Mutating a minibinder against a DUF2147 domain-containing protein

The target is a DUF2147 domain-containing protein from Lichenibacterium ramalinae.

Target sequence: MPCPRSLISGLVLSTVWFGSCAAGTAGAEGVWTREDGAGSVRIARCGDALCGHIVWLRDAAGPGRMGDRVFYDMKASAADRWSGSAHNPEDGRDYAGTMVLAGDRLVTEGCALGGLVCKTVRFLRRP

Starting binder sequence: MPTKKREESFKGKNFRLEVELKEYGDHYEVKVKIYEKDGDDLLFEKSLRYDFDKNKPDDPESPEKVIMKALEKVVKEYLKQN

In silico complex, binder last:
């Protein structure tokens, strides 16, 4: 049923319904922080693809370094999806990677061993 | 008594993986469990021991690298049997 007018609170925020069309967050570009708080990456264009570099780490003594490229050759396969490669400095491996944008969330999946095993990493957009 | 414990989950096409790594003073012990994708049935389980390099006792291989080695070995062994 449509939103009844009897919800008088300004929080009825029927405008939030239009906000869910925040597909106008246009792309995966920007700064993203891992949900576990371990670090942040900046995603930006590199040629006709997207790349991602570490811009913050909670544990500066770990194997990752500021500026490390952790996503590369991420090419669009749809408006909200990219496929390419990921590099994990902690294990030194490259993964076949995907990114799926959902509003202020970026869900990535990296697969190794010829696609036999995969790991999901979730990010939240930073302003 | 391990000094450090780490658990991680992975998934494959037709299975889920649970990995437990325990760090001791001179080795890692890694247990890999393979479960049915959509259930709780354990399909395969193996524990592996990874000794630290005796020439570099204060610089052990990272837990992340050891986990991936263990995954590769156990998953490939499981798939060869099936």
């Amino acid at each position: 049923m449509p939103c009844p007018r009897s919800l008088i609170s300004g929080l009825v925020l029927s405008t939030v319904w239009f906000g869910s069309c925040a597909a106008g967050t246009a792309g995966a570009e920007g700064v993203w922080t891992r949900e576990d708080g371990a670090g942040s990456v900046r995603i930006a264009r590199c040629g006709d693809a997207l790349c991602g570099h570490i811009v913050w780490l909670r544990d500066a003594a770990g194997p990752g370094r500021m500026g490390d490229r952790v996503f590369y050759d991420m090419k669009a396969s749809a408006a909200d999806r990219w496929s390419g490669s990921a590099h994990n400095p902690e294990d030194g491996r490259d993964y076949a990677g995907t990114m799926v944008l959902a509003g202020d969330r970026l869900v990535t999946e990296g697969c190794a061993l010829g696609g036999l095993v995969c790991k999901t990493v979730r990010f939240l957009r930073r302003p | 008594m391990p000094t450090k414990k780490r658990e991680e989950s992975f998934k494959g096409k037709n299975f889920r993986l649970e990995v437990e790594l325990k760090e001791y003073g001179d080795h890692y012990e890694v247990k890999v469990k393979i479960y049915e994708k959509d259930g709780d049935d354990l399909l395969f389980e193996k524990s592996l021991r990874y000794d630290f390099d005796k020439n570099k006792p204060d610089d052990p291989e990272s837990p992340e690298k050891v986990i991936m080695k263990a995954l590769e070995k156990v998953v490939k062994e499981y798939l060869k049997q099936n």

Every structure and binding outcome here is a computed prediction, with no experimental measurement behind it.

The first candidate is F10L, on the binder's first strand, where the phenylalanine lies against the target's K119. Set against the parent sequence, for now the starting design, the predicted advantage goes to the parent. The variant cannot be placed on the target with confidence, so there are no new contacts to read. A flat ring probably covers the aliphatic stem of the lysine better than leucine can.

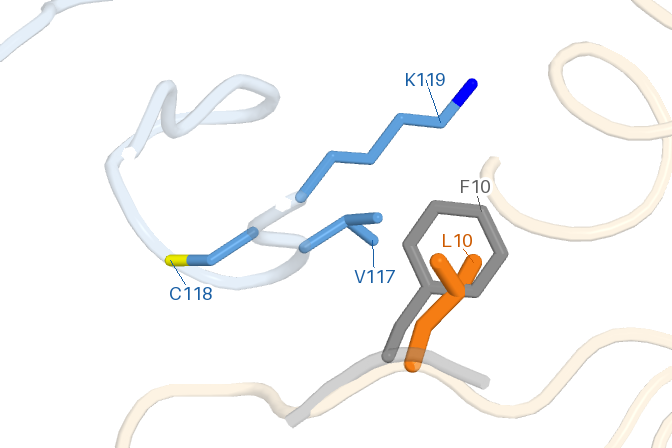
F10L beside target residues V117, C118 and K119, with the old side chain gray, the new one orange and the target's residues blue, as in all the close-ups. These views use one predicted model apiece and draw its polar contacts as dashes; the text follows the consensus of the predictions, so the two can differ.

Next, R6E and M68A are made together. R6, on the first strand, only grazes the target's E90, while M68, on the binder's helix, rests against the target's D91 and R93. For this binder, the pair is predicted to hinder binding severely. No reliable docking emerges. A glutamate near E90 could be repelled, and alanine removes most of the methionine's packing surface, but we cannot apportion the blame.

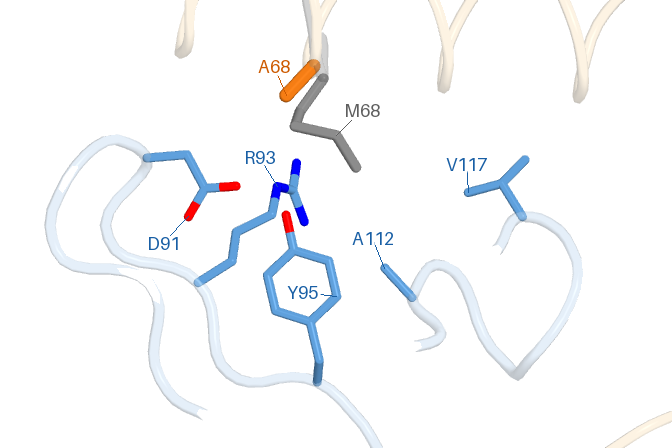
M68A, laid onto the earlier design's pose, with target residues D91, R93, Y95, A112 and V117.

L71A shortens a helix residue that makes only glancing contact with the target's L113. The binder bearing it underperforms the parent sequence by a wide margin in the prediction, and its position on the target becomes uncertain. So faint a contact hardly explains this; the leucine may be supporting the binder's own core.

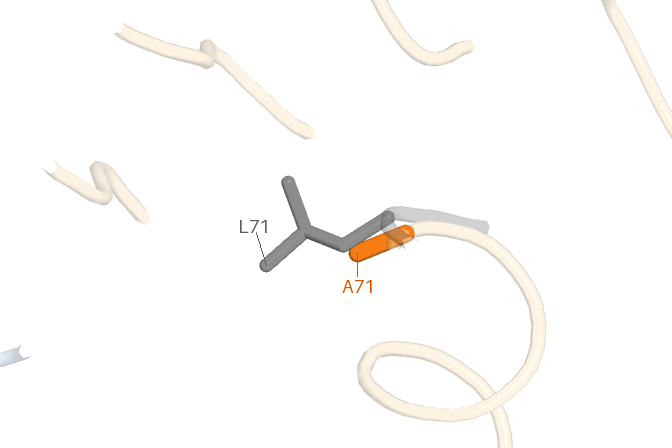
L71A, with no target residue close enough to be drawn.

M68E puts an acid in place of the methionine lying against the target's D91 and R93. If the binder takes on this mutation, its engagement with the target will likely be badly impaired. The model finds no trustworthy arrangement of the complex. Glutamate could in principle pair with R93, but it would also approach D91 and bring a charge into what was nonpolar packing.

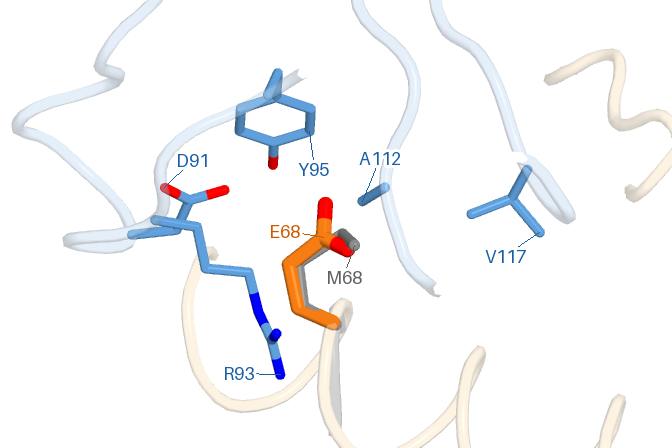
M68E, laid onto the earlier design's pose, with target residues D91, R93, Y95, A112 and V117.

E72W changes a helix glutamate that forms a salt bridge with the target's R93 and leans on its L113. Benchmarked against the parent sequence, the variant ranks far lower for predicted binding, with no dependable pose. Tryptophan cannot supply the charge that pairs with R93, and its bulk may also be hard to accommodate.

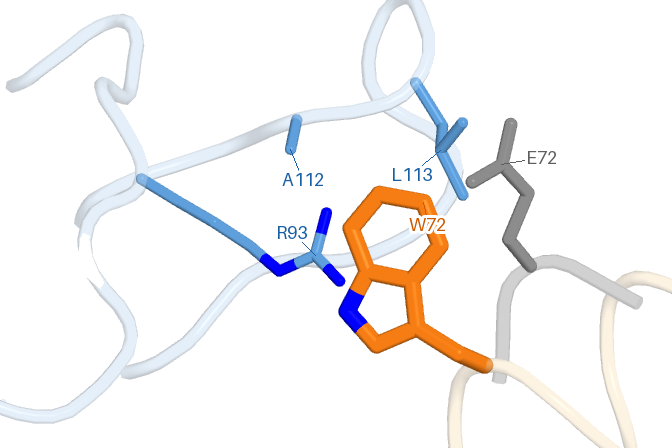
E72W with target residues R93, A112 and L113.

M68K offers a positive charge in place of the methionine beside the target's D91 and R93. In computed binding, the advantage lies heavily with the parent sequence, and the docking is again uncertain. Since neither charge is tolerated, and alanine fared poorly in its double mutant, the simplest inference is that position 68 needs a long, uncharged side chain.

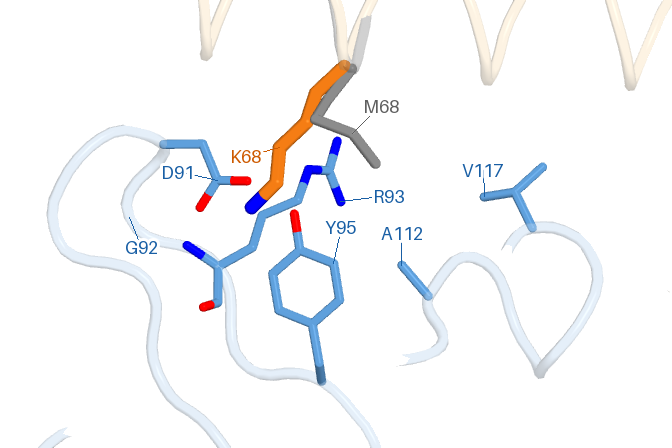
M68K, laid onto the earlier design's pose, with target residues D91, G92, R93, Y95, A112 and V117.

E64M acts near the start of the helix, where the binder's glutamate presses against two acidic residues of a target loop, E90 and D91. For this binder, the mutation is predicted to help binding greatly. Methionine lies against the same residues, so it probably keeps the packing while relieving the repulsion between like charges. E64M is carried forward into the parent sequence.

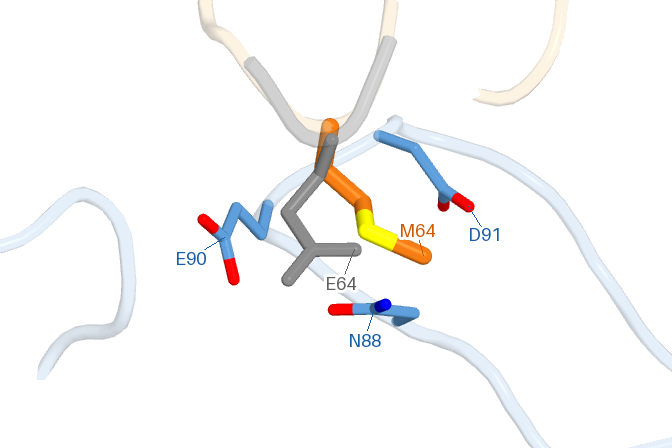
E64M with target residues N88, E90 and D91.

V75F enlarges a helix residue that just brushes the target's L116 and V117. The binder bearing it falls far short of the parent sequence in predicted binding. The ring does settle against L116, but elsewhere the backbone hydrogen bond between the binder's S9 and the target's K119 disappears. The extra bulk may wedge the partners apart enough to disturb the first strand.

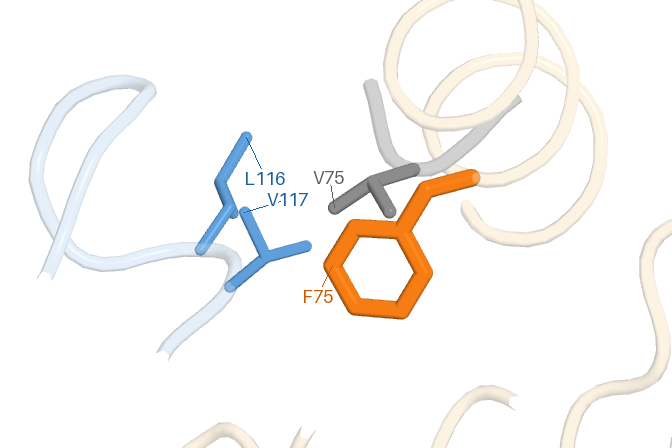
V75F with target residues L116 and V117.

Farther along the helix, L79I alters a leucine in contact with the target's L116. With this mutation, engagement will likely be preserved at about the same level. Isoleucine meets L116 too, suggesting that either branching pattern suits this hydrophobic contact. The parent sequence keeps its leucine.

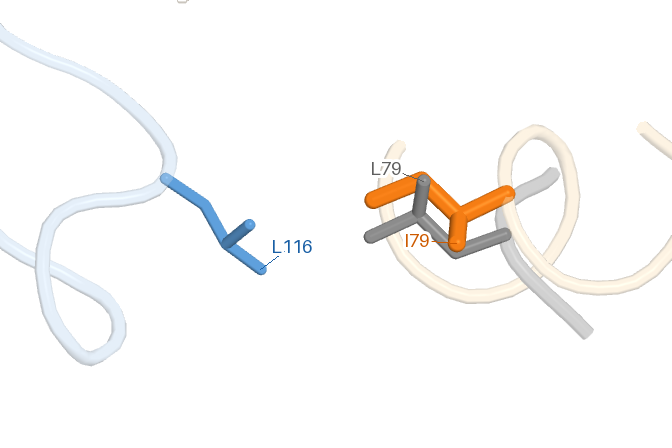
L79I with target residue L116.

E8Y replaces the first-strand glutamate that forms a salt bridge with the target's K119. Benchmarked against the parent sequence, the variant ranks lower for predicted binding. The tyrosine finds no lasting partner, and a salt bridge that the parent now makes from the binder's R6 to the target's E90 goes as well. Further along, binder F10 gains contact with target V117, and binder K11 touches target C118 and hydrogen-bonds to T120. These gains apparently do not repay the lost charge pairing.

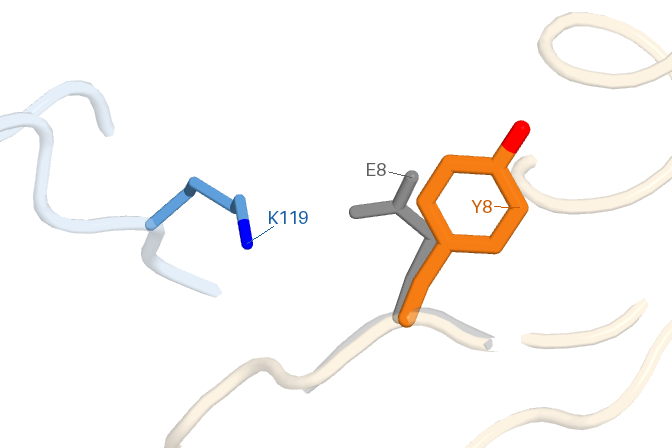
E8Y with target residue K119.

R6Y exchanges the arginine paired with the target's E90 for an aromatic residue. Here the modelled binding advantage goes to the parent sequence by a long way, and the variant has no well-defined placement. A positive charge facing the acidic loop seems to matter, which would also fit the earlier candidate containing R6E.

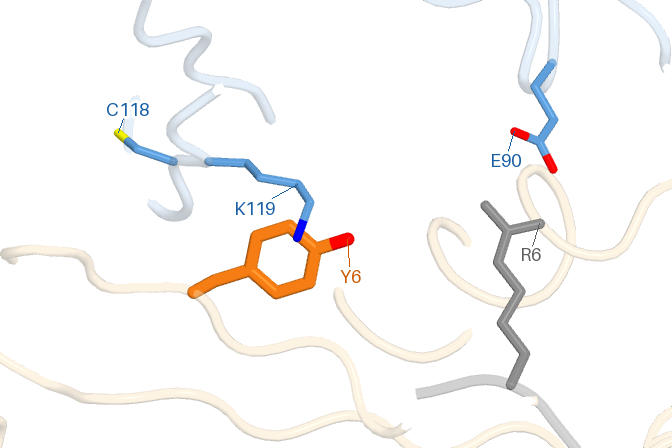
R6Y, laid onto the earlier design's pose, with target residues E90, C118 and K119.

M64R puts a basic residue where the binder's methionine lies against the target's E90 and D91. The mutation is predicted to hinder binding. Arginine keeps that packing and adds a salt bridge to D91 and a hydrogen bond to the target's Y95, while the binder's L17 loses touch with the target's V117. The new polar bonds may not cover the cost of stripping water from the charge and giving up a hydrophobic contact.

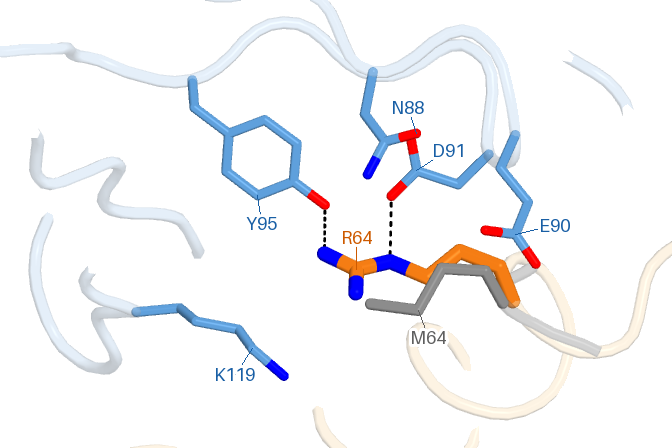
M64R with target residues N88, E90, D91, Y95 and K119.

F10I changes the binder's phenylalanine, which in the current parent sequence covers the target's C118 and K119. The binder bearing it greatly underperforms the parent in the prediction and cannot be docked reliably. Isoleucine ordinarily suits a strand, so this result, taken with F10L, points to a need for the ring's size and flatness beyond mere hydrophobicity.

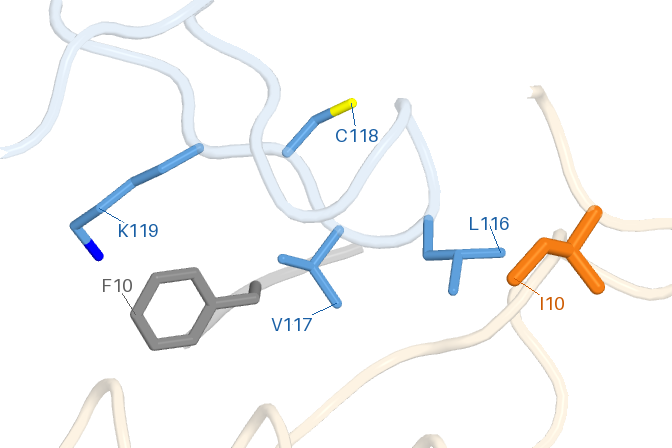
F10I, laid onto the earlier design's pose, with target residues L116, V117, C118 and K119.

K11E reverses the charge of a first-strand residue whose link to the target is a main-chain hydrogen bond with C118. If the binder takes it on, engagement will likely be much the same. The bond persists, as one would expect when both partners are backbone atoms, and neither side chain appears to contribute. The mutation is not kept.

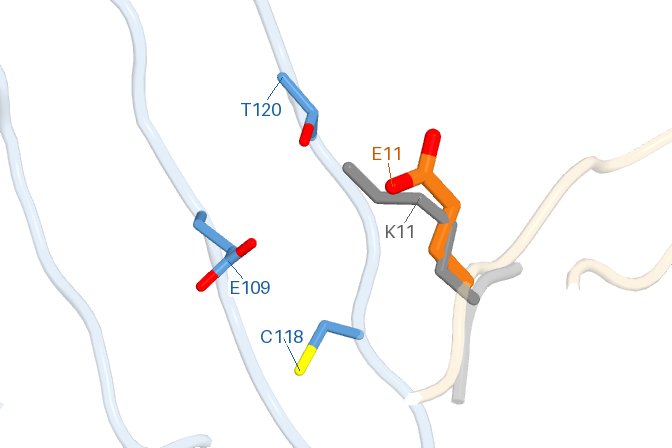
K11E with target residues E109, C118 and T120.

K11H places an imidazole at that same position, where lysine holds the target's C118 only through the backbone. Benchmarked against the parent sequence, the variant ranks higher for predicted binding. Histidine retains the backbone bond, hydrogen-bonds to the target's E109, and nestles against E109, C118 and K119. Elsewhere, binder F10 reaches target V117 and binder K76 reaches target L116, though binder M68 leaves target D91. A compact polar ring seems able to use a surface that lysine and glutamate did not. K11H joins E64M in the parent sequence.

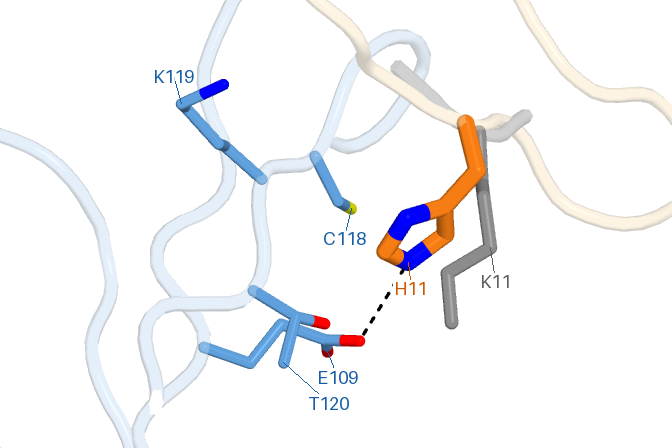
K11H with target residues E109, C118, K119 and T120.

E7T, on the first strand, and P63E, at the start of the helix, change binder residues that have no persistent contact with the target. For the pair, computed binding strongly favors the parent sequence. Neither new residue engages the target steadily, but the binder shifts: its L17 leaves V117, its K76 leaves L116, and its S62 loses a hydrogen bond to the backbone of E90. Removing the proline might loosen the helix start, or the added acid might be repelled by the target's loop, but E7T cannot be ruled out.

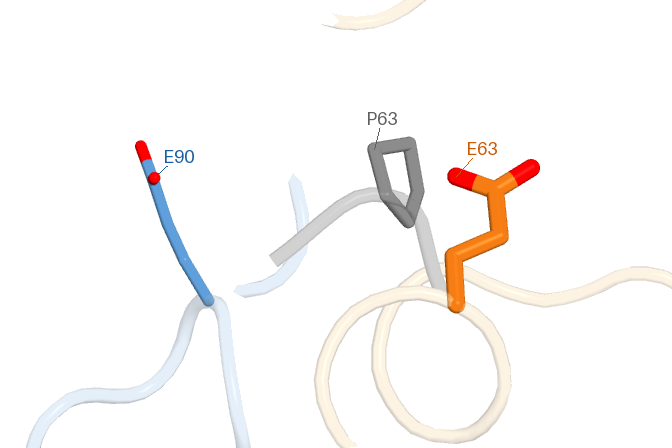
P63E with target residue E90.

H11L and M64K come together. The binder's histidine bonds to the target's E109 and C118 and lies against both of them and K119, while the methionine sits against the target's E90 and D91. The combination is predicted to hinder binding greatly. Leucine keeps only the backbone bond to C118, and lysine touches the acidic loop without forming a salt bridge. Binder F10 loses V117 and C118, and binder L17 loses V117, although the bridge from binder E72 to target R93 re-forms. Either mutation could contribute, given histidine's lost contacts and the earlier result with arginine at 64.

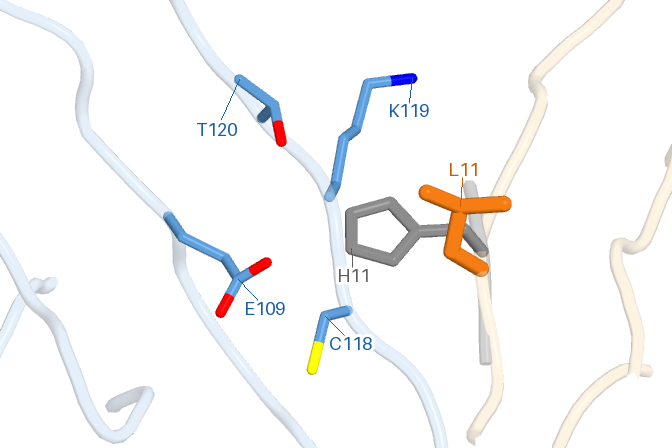
H11L with target residues E109, C118, K119 and T120.

L17Y and K65A alter a second-strand leucine that touches the target's V117 and a helix lysine that rests on the target's D91. The binder bearing both outperforms the parent sequence in predicted binding. Tyrosine keeps the V117 contact and adds a hydrogen bond to the backbone of the target's L116, while alanine still reaches D91. The binder's L71 and V75 close in on V117 and its E72 pairs with R93, though its K76 leaves L116. Tighter enclosure of V117 is a plausible reason, but neither mutation is tested alone. Both enter the parent sequence.

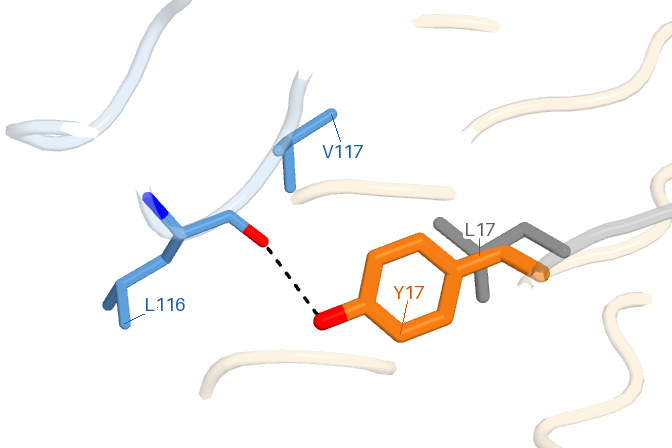
L17Y with target residues L116 and V117.

A65I and K76E both lie on the helix, where the alanine touches the target's D91 and the lysine now rests on its L113. If the binder takes on this pair, engagement will likely be impaired. Isoleucine still meets D91, but glutamate makes no stable contact. Binder M68 trades target Y95 for R93, and binder H11 gains a hydrogen bond to the backbone of C118. Crowding at 65 or the lost L113 contact could be responsible, and this candidate cannot separate them. Neither is kept.

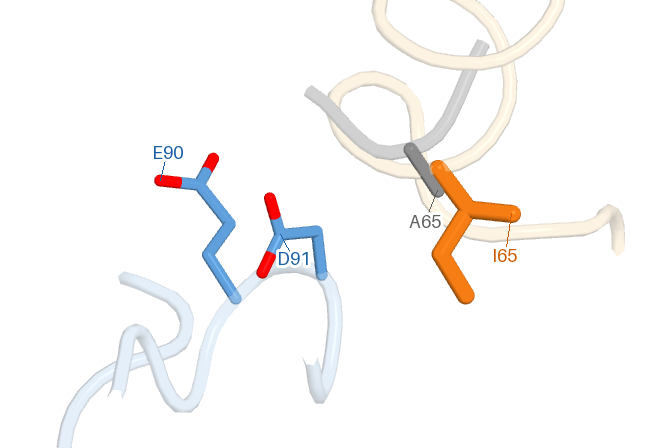
A65I with target residues E90 and D91.

The best design overall therefore carries K11H, L17Y, E64M and K65A. It is predicted to bind far better than the starting design, and its interface is modelled with confidence.

Final binder sequence: MPTKKREESFHGKNFRYEVELKEYGDHYEVKVKIYEKDGDDLLFEKSLRYDFDKNKPDDPESPMAVIMKALEKVVKEYLKQN

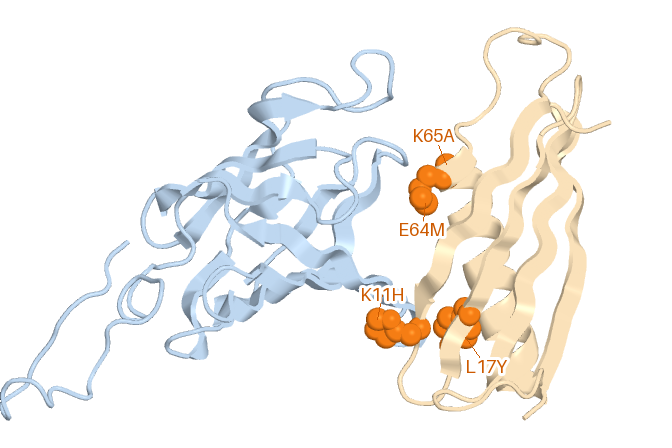
The whole final complex, with the target pale blue, the binder pale orange and the side chains that differ from the start shown as orange spheres.

The predictions favor a binder whose first strand runs along the target's C118 and K119, held by backbone hydrogen bonds from positions 9 and 11. On that strand they favor arginine at 6 for the target's E90, glutamate at 8 for K119, a phenylalanine ring at 10 over V117 to K119, and histidine at 11 to reach E109. Aliphatic replacements at 10 and tyrosine at 6 or 8 are best avoided.

The target's hydrophobic L113, L116 and V117 appear to want close nonpolar cover. That means leucine at binder position 71, a small residue such as valine at 75, where phenylalanine is disfavored, and leucine or isoleucine at 79, with the lysine at 76 lying on L113. Tyrosine at 17 adds a bond to the backbone of L116, though its predicted benefit is seen only together with alanine at 65.

Facing the target's acidic E90 and D91 and the nearby Y95, the predictions prefer uncharged methionines at 64 and 68, with glutamate rather than tryptophan at 72 to pair with R93. The main things to avoid are an acid at 64 and either charge at 68, and even a complementary arginine at 64 is expected to bind less well than methionine. Residues 7 and 63 also deserve caution, since changing them together moves the modelled binder although neither holds the target directly.